Designing a minibinder for Ribonuclease VapC

The starting design is a helical minibinder of 93 residues, modelled against Ribonuclease VapC from Actinomycetota.

Target sequence: MTTAAQTRPVLVDTNVASYMLVRSGEQRALWSEHLLGRVLVIAVQTRVELLALPLTNNWGERKANRLVETLEGLPVVPVDVEVQQRYVALSAWGRRTGHAIGQPAQVADRWIAATALAHDLELATQDGHFDGIPDLKRLPAV

Starting design: KKSSSSSSSEEEEVADILFEMVLAVQRELINEKGDGNPKLEDVIKDFLEKNPKKAKKLFEFVAKKKGISIEEAKELFEEDPIAFFRLLRKLLR

Predicted complex (target, then binder):
């Protein structure tokens, strides 16, 4: 059986975090199973994207407050020098290789990948844009 | 490929309880008494013990979906809480 001894945090990308915190149903259950027993953390990019949802979608006060309360309980990985260095490296690497992570449209995913790489965190995601990035650990593994 | 049918209110409640359990387990892992490695099974059992109404909903859901008694559903949980959690997720389909 998998033990709770796996204490290394998992970085959840914005879509996975949205499934768990905002949306309900099968995807919430799926990710709850994948992440049970792990410490969930989010990138700054993910936090701001989620905080923007109530404002951009004119949510009612009760729904917005519930999201904010849940987010306050999730640790955020700051954008420190290590994250910035990994972002720059990913941008250059992606352009050289033609990988999707280097595309101008993928700024958000690039910050998320950089955060995971800087701190050697598994990244919980369903997004294929993260496939093939050296040293990036995916959950579930590809 | 997404399910063509929408989730029922019962299924949504069960999924919400599973997520609450993930957060509760996380708080125990972070809320460290200097030892950050509690047994996952014990944390899950503690969560359901402290939340009997939610536990009842989970056992009733499993019993209904599996065609077994509530007592049999409780036995599945007691035998292997982690396997029970995986079963719950599968049944939400």

The binder's first helix runs along the site. At one end, its D16 forms a hydrogen bond with target S24 and a salt bridge with target R28, while farther along its V22, V25, Q26, L29 and I30 cover the target loop from L36 to L40. From the fifth helix, binder F85, R86 and R89 gather around target E33. Every structure and outcome here is computed, and no affinity has been measured.

Each variant is made from the best design so far and compared with it. Residues belong to the binder unless marked as the target's.

1. Q: K39, in a binder loop, has no steady contact with the target. What does K39Q do? A: Predicted affinity stays about level, and the edit is not kept. Q39 only grazes target T2, and A15 gains contact with target G25. The lysine's charge seems to matter little here.

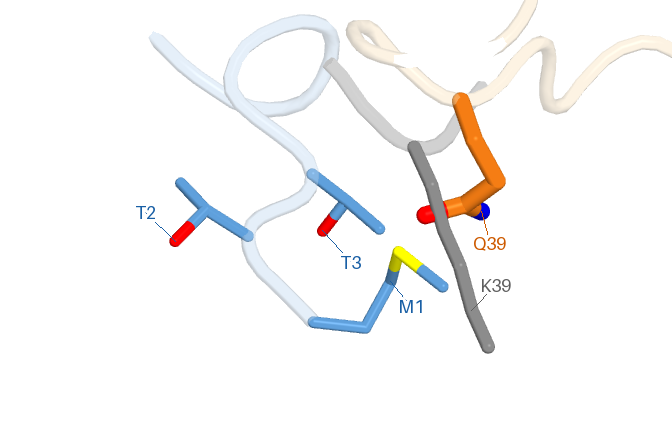
K39Q near target M1, T2 and T3, with the old side chain in gray, the new one in orange and target residues in blue. Only one of the repeated predictions is pictured each time, with dashes for its possible hydrogen bonds; a bond that most other predictions lack is treated as absent in the text.

2. Q: G36 is another loop residue without a steady target contact. How does G36L fare? A: It comes out behind in the prediction, with no reliable placement on the target. Glycine allows backbone angles that leucine disfavors, so the loop may depend on that freedom.

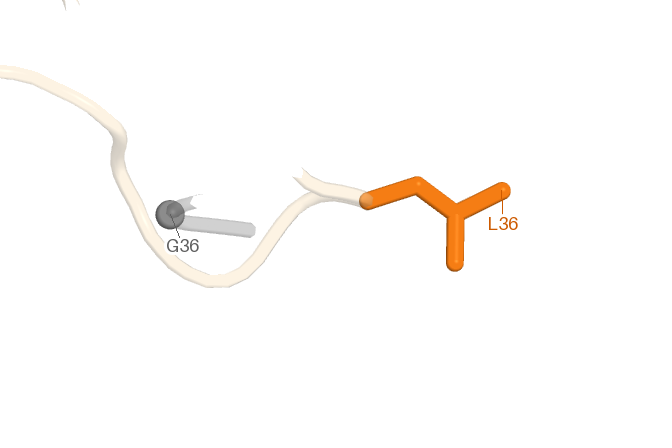
G36L laid onto the earlier design's pose, with no target residue close enough to draw.

3. Q: L40, in the second helix, rests against target L36 and G37. What happens with L40R? A: Predicted affinity rises, and this becomes the best design so far. R40 keeps only the contact with target G37, while A15 meets target G25, as it also does in variant 1. Arginine may suit a partly exposed edge, where its stem can pack and its charge can reach water, but the contacts do not explain the gain.

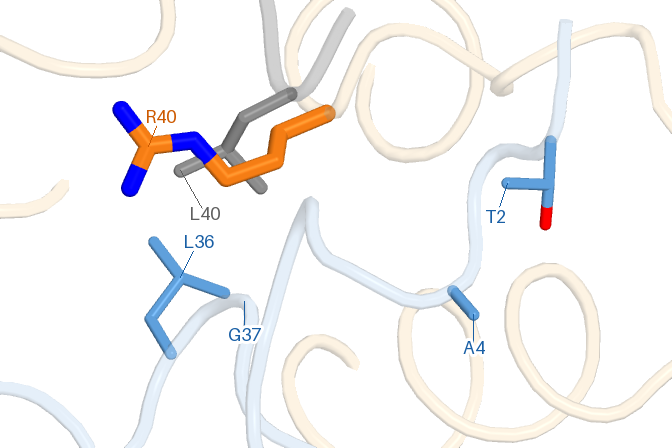
L40R with target T2, A4, L36 and G37.

4. Q: F19, in the first helix, lies against target M20, L21 and R28. What follows when F19Y adds a hydroxyl? A: The variant falls far behind in the prediction, and its binding pose is uncertain. The hydroxyl may lack room or a hydrogen-bond partner in this largely nonpolar patch.

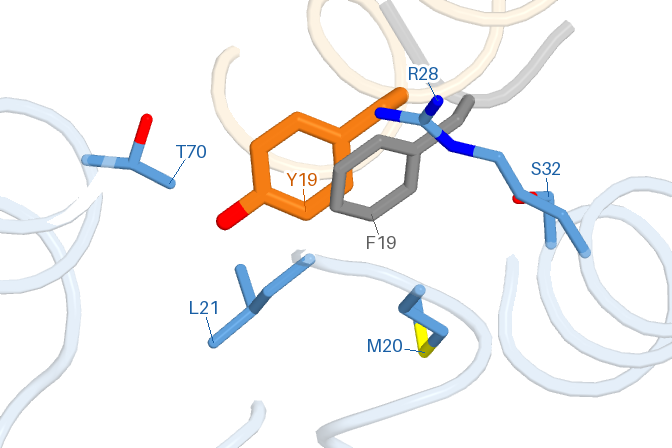
F19Y with target M20, L21, R28, S32 and T70.

5. Q: Loop residue N37 brushes target A5 in the starting design but now has no steady contact. What comes of N37F? A: The variant underperforms in silico. F37 finds no lasting partner, and I44 loses its contact with target L36. The effect is probably indirect, through the shape of the binder loop.

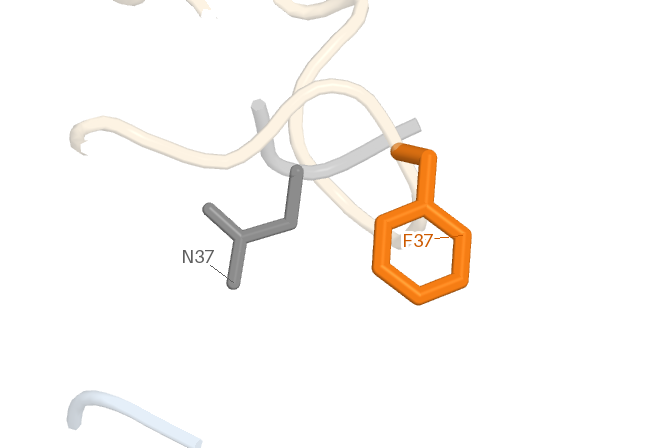
N37F with the old binder laid onto the new pose and no target residue close enough to draw.

6. Q: I30, in the first helix, touches target V39 and P75. How does I30K change things? A: Predicted affinity falls sharply. K30 only skims target E72, G73 and P75 and leaves target V39. New contacts, including L23 with target T70 and a hydrogen bond from Q26 to the backbone of target R38, suggest a shifted helix. A charged side chain seems a poor cover for this nonpolar spot.

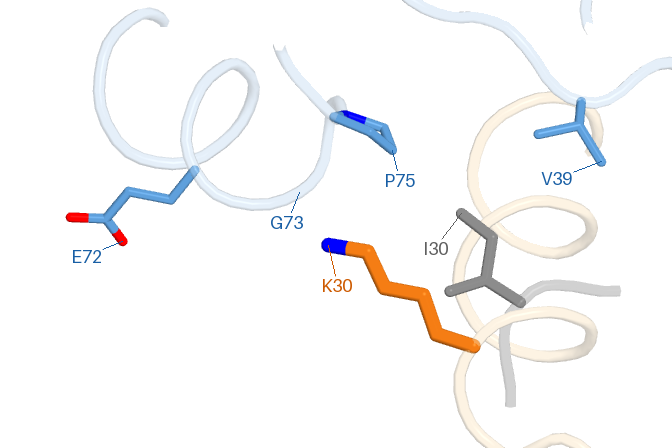
I30K with target V39, E72, G73 and P75.

7. Q: N37 still has no steady target contact. What if N37D swaps its amide for an acid? A: This is expected to be a much weaker binder. D37 makes no steady contact either, although L29 gains one with target R38. Since a bulky ring and a similarly sized acid both lose ground, asparagine may help shape the loop, but the contacts leave the cause open.

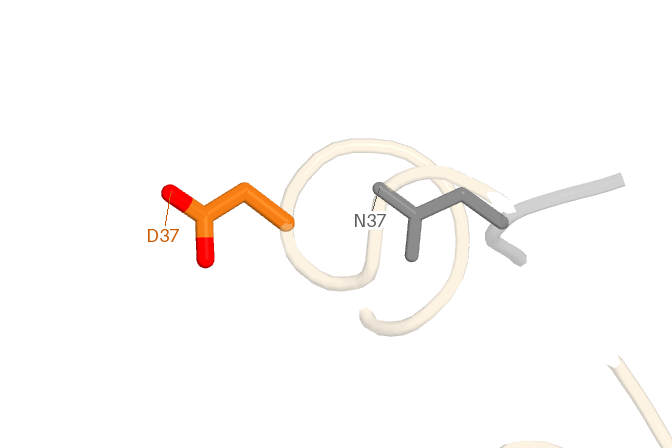
N37D with the old binder laid onto the new pose and no target residue near enough to show.

8. Q: V25, in the first helix, sits on target L36. What does the extra carbon of V25I do? A: Predicted affinity is far lower. I25 barely reaches target L36 and G37, L29 loses target G37, and F85 loses target S32 and E33. Despite new contacts for A15, M21 and Q26, the larger side chain appears to push a close-fitting interface out of place.

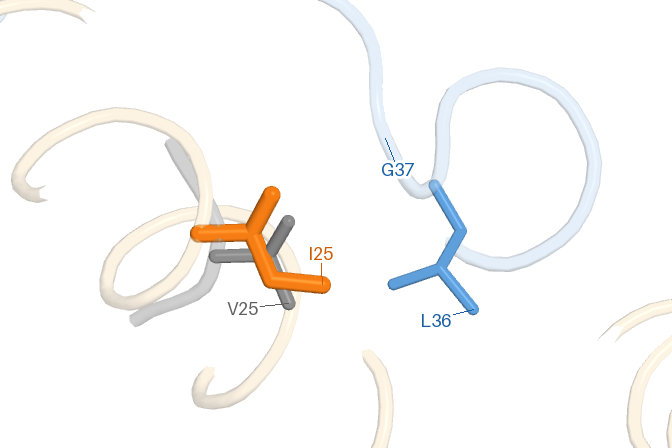
V25I with target L36 and G37.

9. Q: One helical turn earlier, V22 contacts target S32 and L36. How does V22L compare? A: It comes out behind in the prediction. L22 keeps both partners and adds target L35 and L40, and A15 and M21 also gain contacts. However, F85 loses target S32 and R86 loses target E33, so the added bulk may come at the expense of the fifth helix.

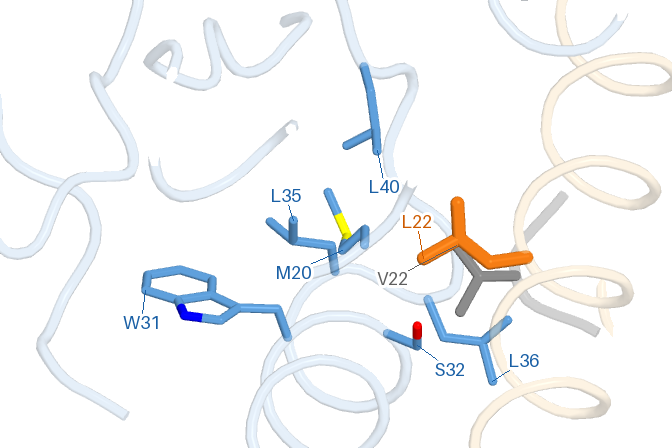
V22L with target residues including S32, L35, L36 and L40.

10. Q: L29, in the first helix, covers target G37 and V39. What is the result of L29E? A: The variant underperforms badly in silico, and the model cannot place it with confidence. Glutamate probably pays heavily for shedding water against glycine and valine, whose side chains offer it no charged partner.

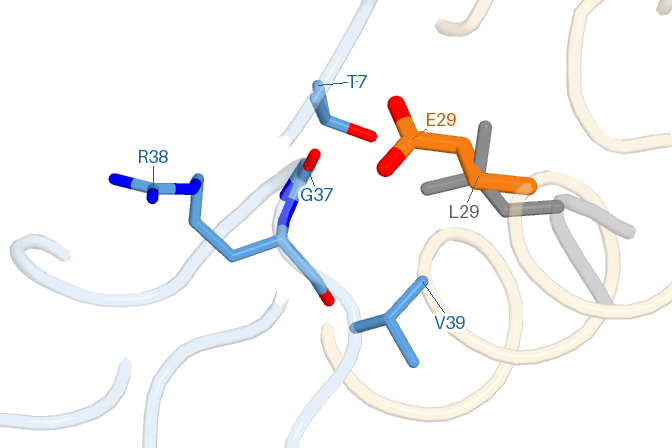
L29E laid onto the earlier design's pose, with target T7, G37, R38 and V39.

11. Q: R89, in the fifth helix, lies along target A29, L30 and E33 and forms a salt bridge with that glutamate. Where does R89H land? A: Far behind in the prediction, with no dependable pose. Histidine is shorter and mostly neutral, so it likely replaces neither arginine's packing nor its charge pairing.

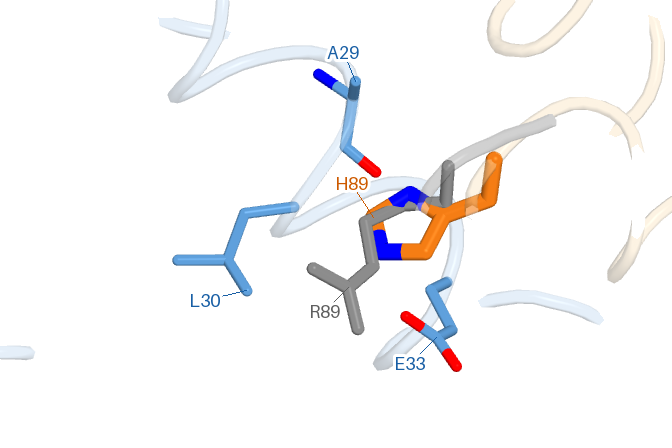
R89H with target A29, L30 and E33.

12. Q: F85, also in the fifth helix, spans target S32, E33 and L36. What does F85M bring? A: Predicted affinity falls steeply. M85 retains only target L36, and R86 loses target E33. Gains elsewhere, including a hydrogen bond from R40 to the backbone of target L36, do not compensate. The broad, rigid ring seems to cover this surface better than a flexible chain.

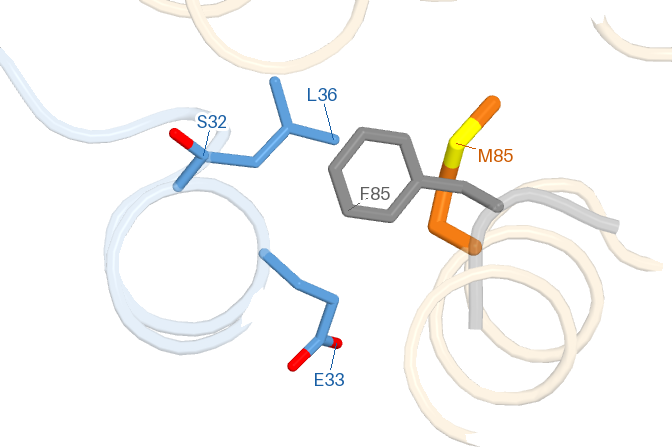
F85M with target S32, E33 and L36.

13. Q: Returning to V25 and its contact with target L36, what does V25L do? A: The variant is expected to be a far weaker binder, and its pose is unresolved. Leucine and isoleucine branch differently yet both lose heavily, which points to size as the limit.

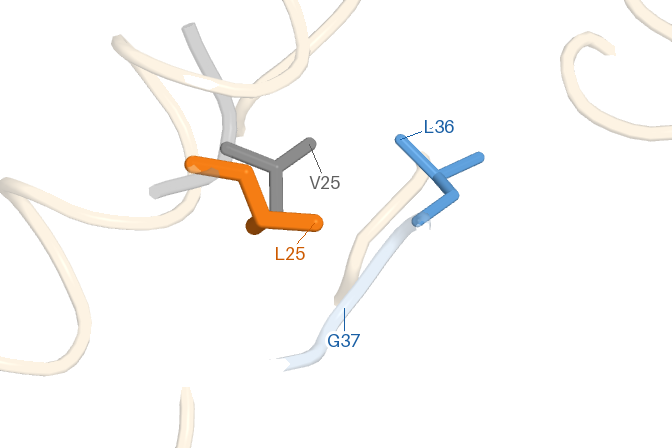
V25L with target L36 and G37.

14. Q: L18, in the first helix, leans on target A29. How does L18M fare? A: It outperforms the best design so far in silico and takes its place, carrying L40R along. M18 stays on target A29, while A15 reaches target R28 and R40 picks up target L36. A longer, unbranched side chain may let the helix settle more comfortably.

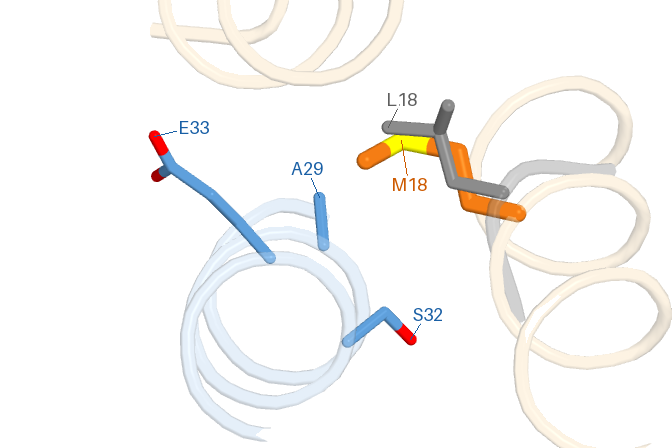
L18M with target A29, S32 and E33.

15. Q: With M18 now against target A29, what happens with M18V? A: Predicted affinity is much lower, and no trustworthy pose emerges. Valine is shorter than both methionine and leucine and less favorable in a helix, so lost reach or a less stable helix could be responsible.

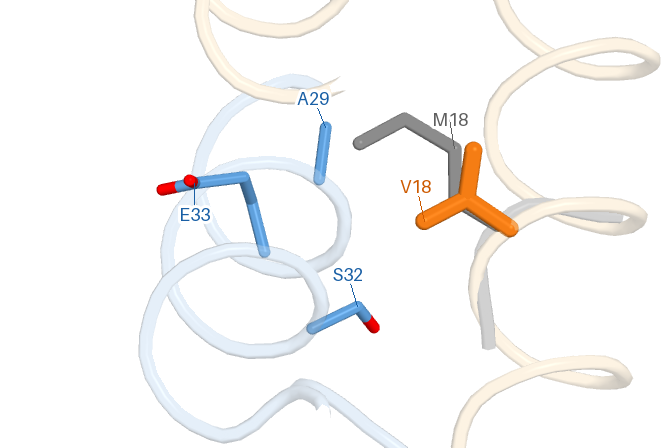
M18V with target A29, S32 and E33.

16. Q: L92, in the binder's tail, also touches target A29. What does L92V do? A: The variant comes out ahead in the prediction and is the new best design so far, retaining L40R and L18M. V92 still touches target A29, and A15 now does too. A smaller side chain may ease crowding around that alanine.

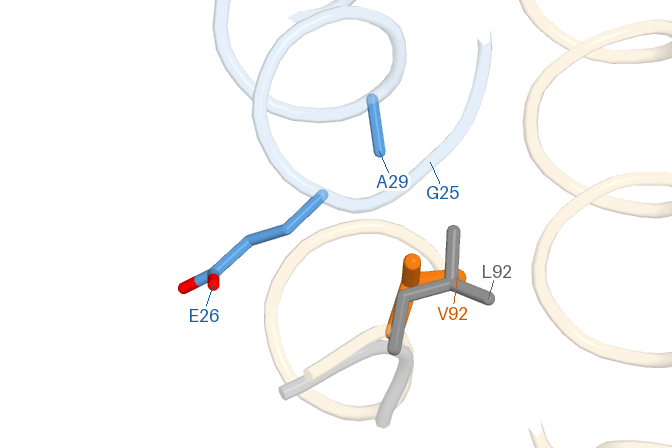
L92V with target G25, E26 and A29.

17. Q: F19 now contacts target M20 and R28. What if F19L replaces the ring? A: Predicted affinity is essentially unchanged, so F19 stays. L19 touches target M20, L21 and R28, I30 reaches target P75, and R86 forms a salt bridge with target E33. Alongside the tyrosine result, this suggests that the position needs a nonpolar side chain, aromatic or not.

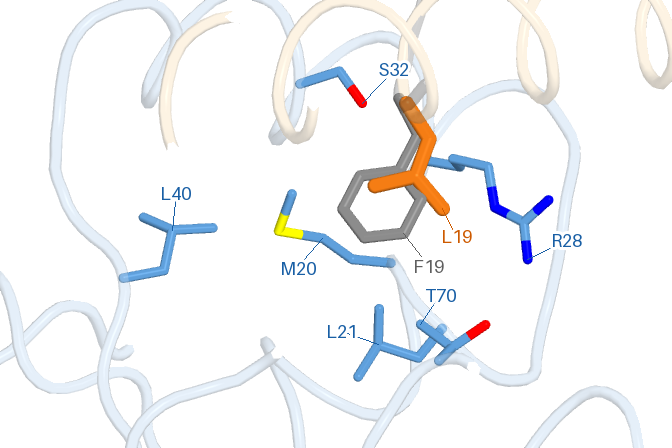
F19L with target residues including M20, L21 and R28.

18. Q: E11, early in the first helix, has no steady target contact. What does the charge reversal E11K do? A: The prediction hardly moves, and the edit is set aside. K11 has no steady partner either, which fits a position facing solvent.

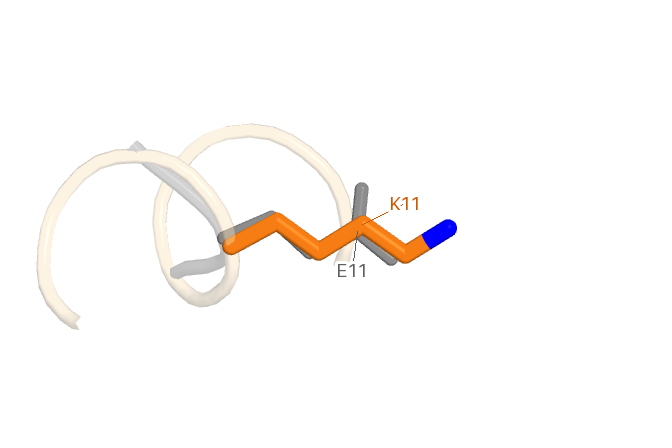
E11K, with no target residue close enough to draw.

19. Q: P38, in a binder loop, also lacks a steady target contact. How does P38V compare? A: The two are about even in silico, and P38 is retained. V38 makes no lasting contact, and the loop apparently can do without proline's rigidity here.

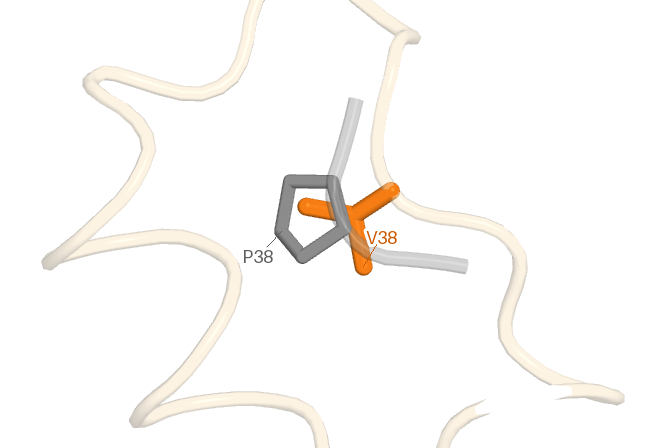
P38V, with no target residue near enough to show.

The overall best is variant 16, which combines L40R, L18M and L92V. It is expected to be a much stronger binder than the starting design, and its interface is modelled with confidence.

Final design: KKSSSSSSSEEEEVADIMFEMVLAVQRELINEKGDGNPKREDVIKDFLEKNPKKAKKLFEFVAKKKGISIEEAKELFEEDPIAFFRLLRKLVR

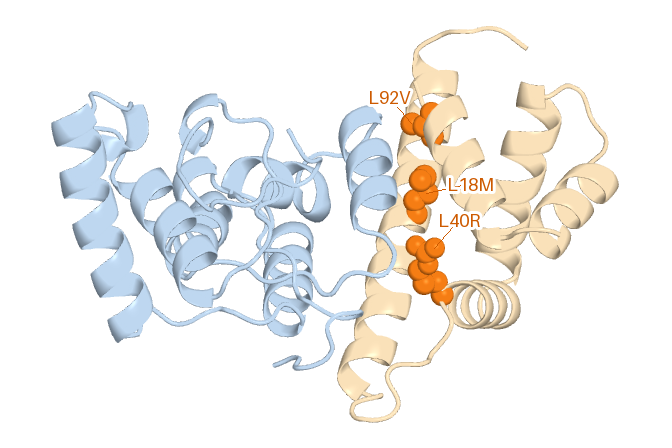
The final complex, with the target in pale blue, the binder in pale orange and the side chains that differ from the start as orange spheres.

For this target, the predictions favor a closely fitted, mostly nonpolar first helix. That means small valines at binder positions 22 and 25 against target L36, leucine at 29 and isoleucine at 30 over target V39, and phenylalanine or leucine at 19 against target M20. Around target A29, they favor methionine at binder position 18 and valine at 92. The fifth helix does best with the ring of F85 and with R89 paired to target E33, while arginine is preferred to leucine at binder position 40. The polar contacts of D16 with target S24 and R28, and of Q26 with the backbone of target L40, persist in the final design, though neither residue is tested by an edit.

The predictions disfavor extra bulk at binder positions 22 and 25, charge at 29 and 30, a hydroxyl at 19, valine at 18, methionine at 85 and histidine at 89. They also favor leaving G36 and N37 alone, even without steady target contacts, whereas positions 11, 38 and 39 tolerate the edits tried.